Side-chain substitutions in a nanobody against CheD 2

The target is the probable chemoreceptor glutamine deamidase CheD 2 from Syntrophus aciditrophicus.

Target sequence: MNSKAIKPSCEYFLLPGYIFMSPEPYLISTVVGSSVAVALWDADSKLGGMLSFLYPFRESSAESTAIYGNVAITYMVRMFREEGAKKKNLRSQIFGGAESDCCEADQIAHENVKTARSVLKKHGIKVISEDVGGRLGRKIVYNTFQNEALIYKVNTLRNSDWYPYDGQGRQA

Starting nanobody, numbered sequentially: AVQLQASGGGFVQPGGSLRLSCAASGFTFSKYIMGWFRQAPGKEREFVSFISWSGTKTDYADSVKGRFTISRDNSKNTVYLQMNSLRAEDTATYYCAAKTRFTWTRSGTTYTEYDYWGQGTQVTVSS

Folding the sequences together gives this model.
Amino acid sequence: MNSKAIKPSCEYFLLPGYIFMSPEPYLISTVVGSSVAVALWDADSKLGGMLSFLYPFRESSAESTAIYGNVAITYMVRMFREEGAKKKNLRSQIFGGAESDCCEADQIAHENVKTARSVLKKHGIKVISEDVGGRLGRKIVYNTFQNEALIYKVNTLRNSDWYPYDGQGRQA
Amino acid sequence: AVQLQASGGGFVQPGGSLRLSCAASGFTFSKYIMGWFRQAPGKEREFVSFISWSGTKTDYADSVKGRFTISRDNSKNTVYLQMNSLRAEDTATYYCAAKTRFTWTRSGTTYTEYDYWGQGTQVTVSS
């Protein structure tokens, strides 16, 4: 088999609480501990993106921010749909939700994964892969052109990667 | 080479209308978000409007909401700005701009950096 993978020429480092999407090929890098990243991809147009969230959900009475899973996922799905993506052509992948020895982070990790599954199911979006839970953090490189992720599980992450981001973290 | 050619500016009385056009070449137009910006003499360039890749999502600066309408025709590689009910404070050089990516984190974020910029077209609103 002759395989000529087209490598994206553009890179983006996804911070917690952000949504990134583009119709151009990108390598999206991110790090998740108890947080969850969701990749979304339109098989028809190759529009691709990734989001990362820290907390499971926010009730409707508060400022909308992508740090909450229900807000981030709903916003990105809406953007794909508004750009013409059909539900049957959307593919999603879920990463993260690692457990830690901290009780609060452990509960958040479980709830984040449950929220991602629930919200994607509510929108009728196919989840084609999950790499969630366990005790190891994850460094992820997602290729939006091929809808493929490389996942590196690691014992050591920064404290901000194991516990919700406070907005002051530095990139390593 | 990438080119963004803005046109359609001119002199108009207060309350009048103009339609700006921006013809694009040198890239795949349908893969770009398009925006309009303006700059009056001695002032910082300011956001006016943007339109998503397919044209289905738009946003406007508060100062122009209800008066300006952005649109695009991907078959003609062109973005438009329909400007109605023009005021003296709308006097500026108007620039179109293009980018391939969308980033979002919270409500109230209006734009990110644009990759390509046109040379602009002058709009003057005067009695």
């Amino acid at each position: 088999m002759n395989s000529k993978a087209i490598k994206p020429s553009c890179e983006y480092f996804l911070l917690p609480g952000y949504i990134f999407m583009s119709p151009e090929p990108y390598l999206i890098s991110t790090v998740v501990g108890s947080s969850v990243a969701v990749a979304l991809w339109d098989a028809d147009s190759k529009l691709g993106g990734m989001l990362s969230f820290l907390y499971p959900f926010r009730e409707s009475s508060a400022e909308s921010t992508a740090i909450y899973g229900n807000v981030a996922i709903t916003y990105m799905v809406r953007m794909f749909r508004e750009e013409g993506a059909k539900k049957k052509n959307l593919r999603s992948q879920i990463f993260g939700g690692a457990e830690s020895d901290c009780c609060e982070a452990d509960q958040i990790a479980h709830e984040n994964v449950k929220t991602a599954r629930s919200v994607l199911k509510k929108h009728g979006i196919k989840v084609i892969s999950e790499d969630v839970g366990g005790r190891l953090g994850r460094k992820i490189v997602y290729n939006t052109f091929q809808n493929e992720a490389l996942i590196y599980k690691v014992n050591t992450l920064r404290n901000s990667d194991w516990y919700p981001y406070d907005g002051q973290g530095r990139q390593a | 080479a990438v080119q963004l050619q803005a046109s359609g500016g001119g002199f108009v009385q207060p309350g009048g209308s103009l339609r700006l056009s921006c013809a694009a070449s040198g890239f795949t137009f349908s893969k770009y978000i398009m925006g309009w910006f303006r700059q009056a003499p001695g002032k910082e360039r300011e956001f006016v409007s943007f339109i998503s890749w397919s044209g289905t999502k738009t946003d406007y600066a508060d100062s122009v909401k209800g008066r300006f309408t952005i649109s695009r025709d991907n078959s003609k590689n062109t973005v438009y700005l329909q400007m109605n009910s023009l005021r003296a404070e709308d006097t500026a050089t108007y620039y179109c701009a293009a980018k391939t990516r969308f980033t979002w984190t919270r409500s109230g974020t209006t734009y990110t950096e644009y990759d390509y910029w046109g040379q602009g077209t002058q709009v003057t609103v005067s009695s």

All structures and binding outcomes here are computational estimates, and none has been measured.

The first step is R101->V in the binder's CDR3 loop, where the arginine rests against target F20. Computed binding goes down, so R101 stays. Valine still meets F20 and also reaches target Y26, so the contacts do not explain the loss.

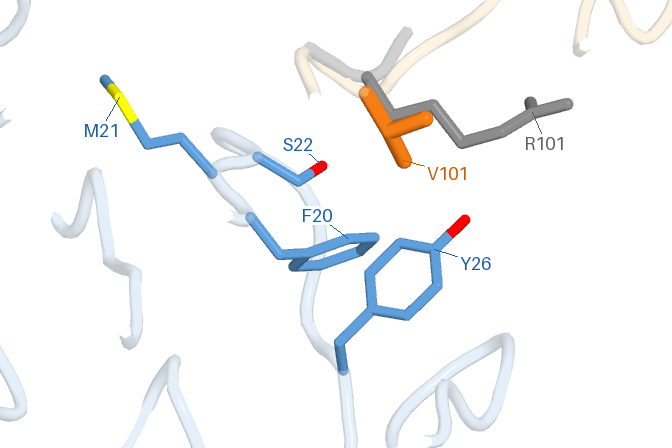
R101->V near target F20, M21, S22 and Y26, with the old side chain gray, the new one orange and target residues blue. Here and below, any dashes link polar atoms that lie close in one sampled model; only those that persist from model to model count as bonds in the text.

R106->A replaces a CDR3 arginine that forms a salt bridge with target E63 and lies against T65. Computed binding probably goes down, and the substitution is dropped. Alanine only grazes target G17 and S64 to A66, perhaps too little to make up for the salt bridge.

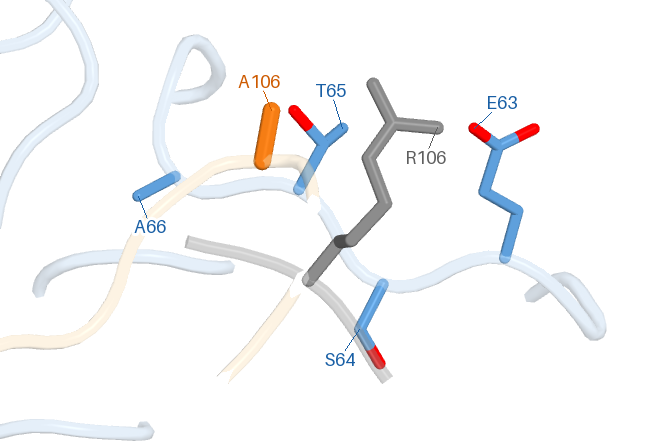
R106->A beside target E63, S64, T65 and A66.

D115->R reverses the charge of a CDR3 residue with no persistent target contact. It is predicted to diminish binding sharply, and D115 is retained. The variant cannot be placed reliably on the target. The aspartate may support the shape of CDR3, though the contacts offer no explanation.

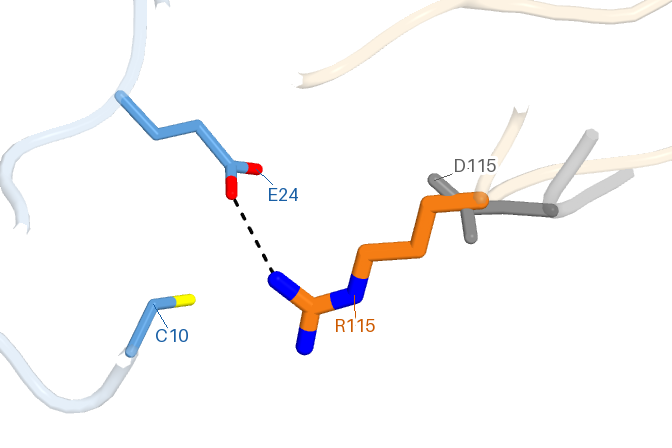
D115->R with target C10 and E24.

R106->G removes the side chain that pairs with target E63 and touches T65. Computed binding goes up, making this the running best. Glycine merely brushes target S64 to A66. Since alanine also gives up the salt bridge without any benefit, the gain may come from backbone angles that glycine adopts more easily.

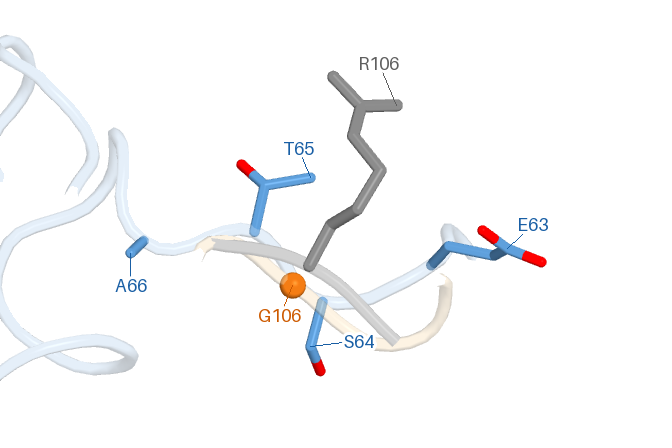
R106->G beside target E63, S64, T65 and A66.

In CDR2, S54->R replaces a serine that hydrogen-bonds to target E83 through both backbone and side chain. Predicted binding is essentially unchanged, so S54 stays. Arginine keeps the backbone bond, lies along E83 and bonds to that residue's backbone, apparently an even trade with no salt bridge formed.

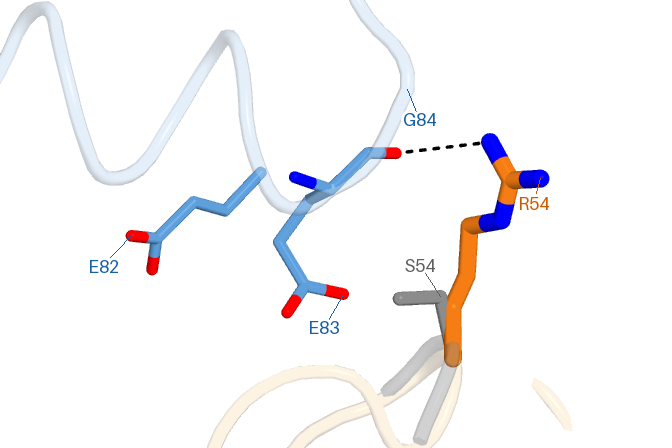
S54->R near target E82, E83 and G84.

T103->A shortens a CDR3 side chain that sits against target Y12 and F20. Computed binding goes down steeply, and the running best stands. No dependable bound structure emerges. A lone methyl group is probably too small to cover these aromatic rings.

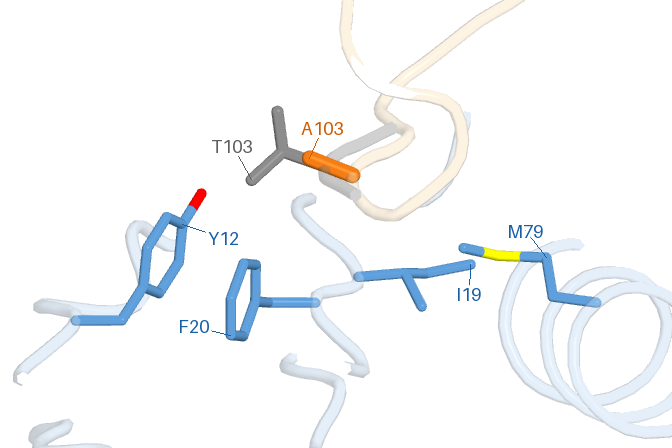
T103->A with target Y12, I19, F20 and M79.

G106->Y puts a large ring where the binder's glycine skims target S64 to A66. This step is predicted to diminish binding, so glycine remains. Tyrosine does lean on target T65, but that contact seems not to repay the loss of glycine's backbone freedom.

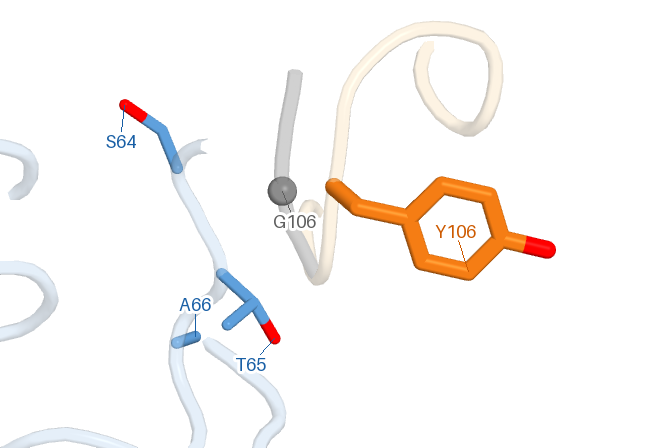
G106->Y beside target S64, T65 and A66.

T103->V exchanges a hydroxyl for a methyl group on the threonine touching target Y12 and F20. Computed binding goes up, and V103 joins G106 in the running best. Valine settles against target Y12 and Y18. It keeps the branched shape that alanine lacks and is less polar than threonine, which likely suits this aromatic patch.

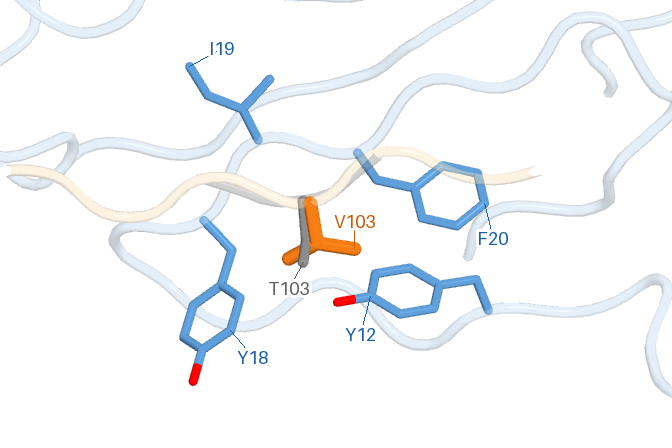
T103->V among target Y12, Y18, I19 and F20.

V103->D introduces a negative charge where valine contacts target Y12 and Y18. The substitution is predicted to diminish binding greatly and is discarded. The complex can no longer be modelled with confidence, plausibly because a carboxylate pays heavily for shedding water against aromatic rings.

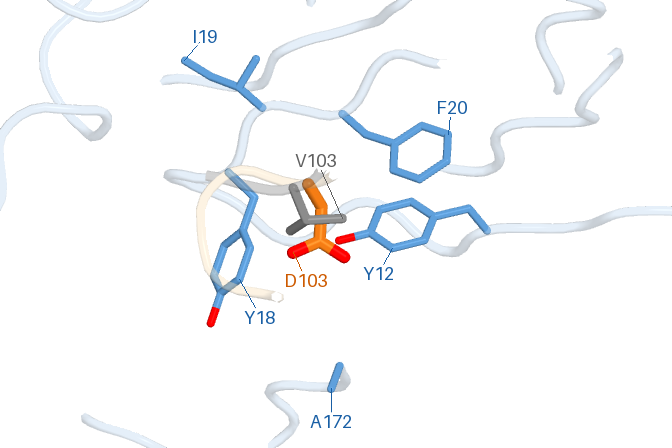
V103->D with target Y12, Y18, I19, F20 and A172.

T56->A/T105->K alters two binder loops. In CDR2, T56 hydrogen-bonds to target E83 and the backbone of E82; in CDR3, T105 touches target Y18 and shares a backbone hydrogen bond with A66. Computed binding holds about level, and neither substitution is kept. Alanine loses its predecessor's bonds but rests on E82, while lysine preserves both contacts. Each may be tolerated, or their effects may cancel.

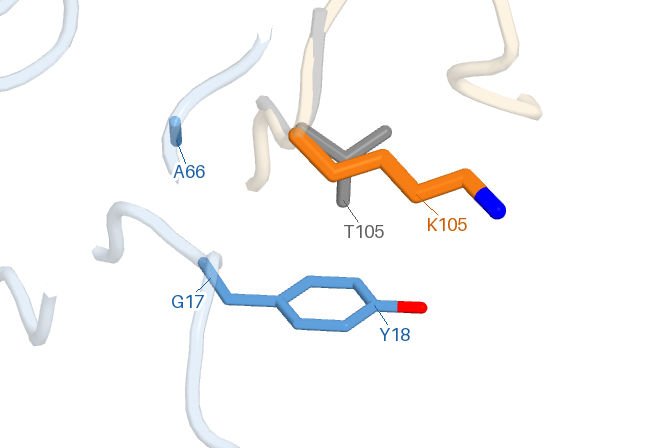
T105->K near target G17, Y18 and A66.

W53->E replaces the CDR2 tryptophan that spans target M21, P23, L47 and E83. Computed binding goes down by a wide margin, so W53 stays. The variant has no trustworthy docked position. Glutamate probably cannot replace the ring's broad nonpolar surface, and target E83 may repel it.

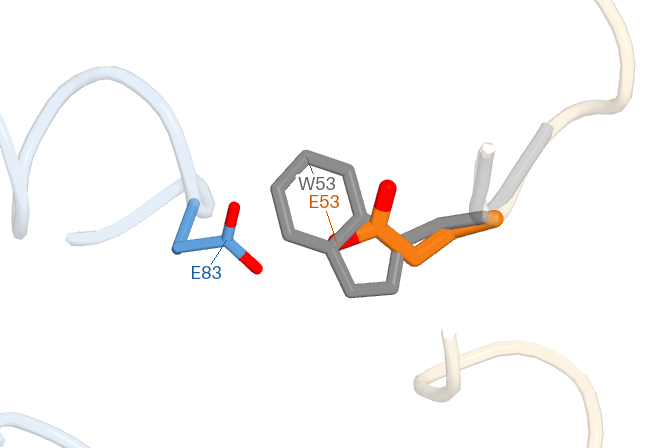
W53->E near target E83, with the old binder superimposed on the new pose.

S54->R/T56->Y changes two CDR2 residues that hydrogen-bond to target E83, with T56 also bonding to the backbone of target E82. The pair is predicted to diminish binding and is set aside. Arginine makes the same contacts as before, tyrosine lies against E82 and E83 without threonine's bonds, and binder K31 loses its salt bridge to target E24. Tyrosine's bulk is the likelier cause, since S54->R alone is about neutral, although on an earlier running best.

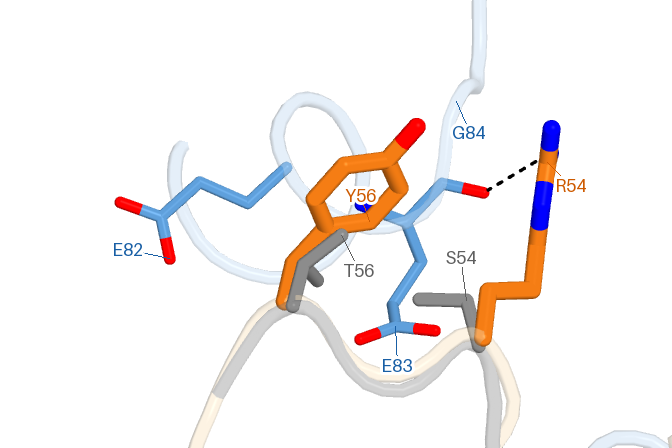
S54->R/T56->Y beside target E82, E83 and G84.

S52->T/T56->G also falls in CDR2, where S52 hydrogen-bonds to target E83 and T56 to both E82 and E83. Together they are predicted to boost binding, and both enter the running best. T52 keeps the bond to E83, while G56 makes only glancing contact with the two glutamates. The added methyl may steady the loop, or glycine may relax it; neither substitution is tested alone.

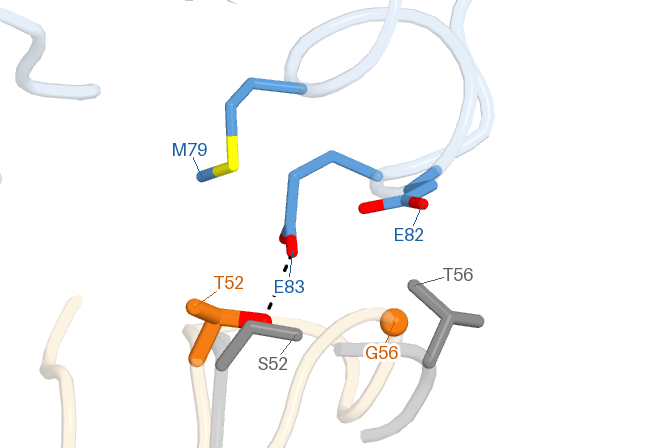
S52->T/T56->G near target M79, E82 and E83.

T100->N replaces a CDR3 threonine that touches target E24 and bonds through its backbone to S22. Computed binding goes down markedly, and T100 is kept. Asparagine holds no lasting target contact and the binder shifts, separating its T52 from target E83 and its W53 from target M21. Threonine's branched shape may help seat CDR3, and with it the other loops.

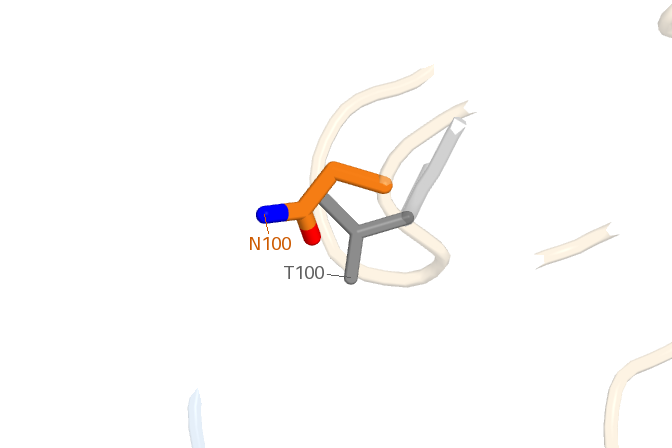
T100->N, with the old binder superimposed on the new pose.

In CDR1, Y32->R replaces a tyrosine that has no stable contact with the target. The step is predicted to diminish binding, so Y32 remains. Arginine gains a salt bridge with target E24, which leaves the loss unexplained by the contacts. The tyrosine may instead brace the binder's own loops.

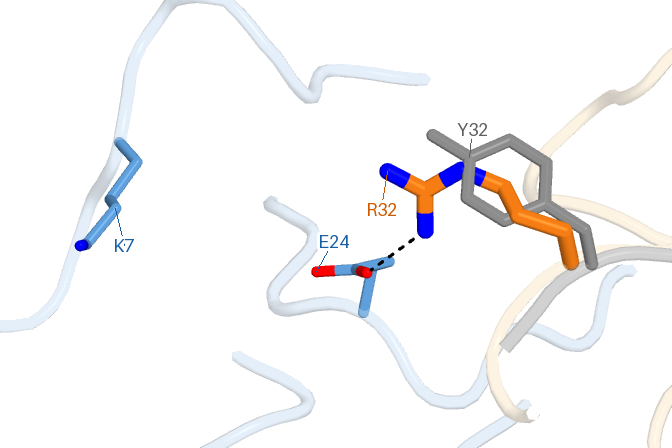
Y32->R with target K7 and E24.

The best design overall carries S52->T/T56->G/T103->V/R106->G, a combination predicted to boost binding greatly over the start.

Final nanobody: AVQLQASGGGFVQPGGSLRLSCAASGFTFSKYIMGWFRQAPGKEREFVSFITWSGGKTDYADSVKGRFTISRDNSKNTVYLQMNSLRAEDTATYYCAAKTRFVWTGSGTTYTEYDYWGQGTQVTVSS

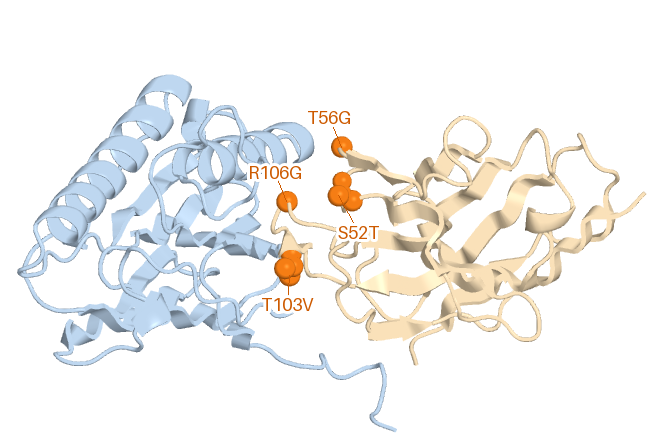
The final complex, with the target pale blue, the binder pale orange and side chains that differ from the start as orange spheres.

The predictions favor a binder whose CDR3 backbone pairs with the target: T100 with target S22, F102 with M21, W104 with I19 and T105 with A66. Binder F102 and W104, never varied here, also lay their rings against the target helix around Y75. Among the residues tried in this loop, the preference is for threonine at 100, arginine at 101, branched nonpolar valine at 103 and glycine at 106. In CDR2, the predictions favor tryptophan at 53 against target M21, P23 and L47, flanked by small hydroxyl side chains at 52 and 54 that bond to target E83, with glycine at 56 accompanying T52.

They argue against alanine or aspartate at binder position 103, an acid at 53, tyrosine at 106 and probably at 56, and arginine in place of Y32 or D115, even though those two residues have no steady hold on the target. Close nonpolar fit and loop shape appear to count for more in predicted binding than additional salt bridges.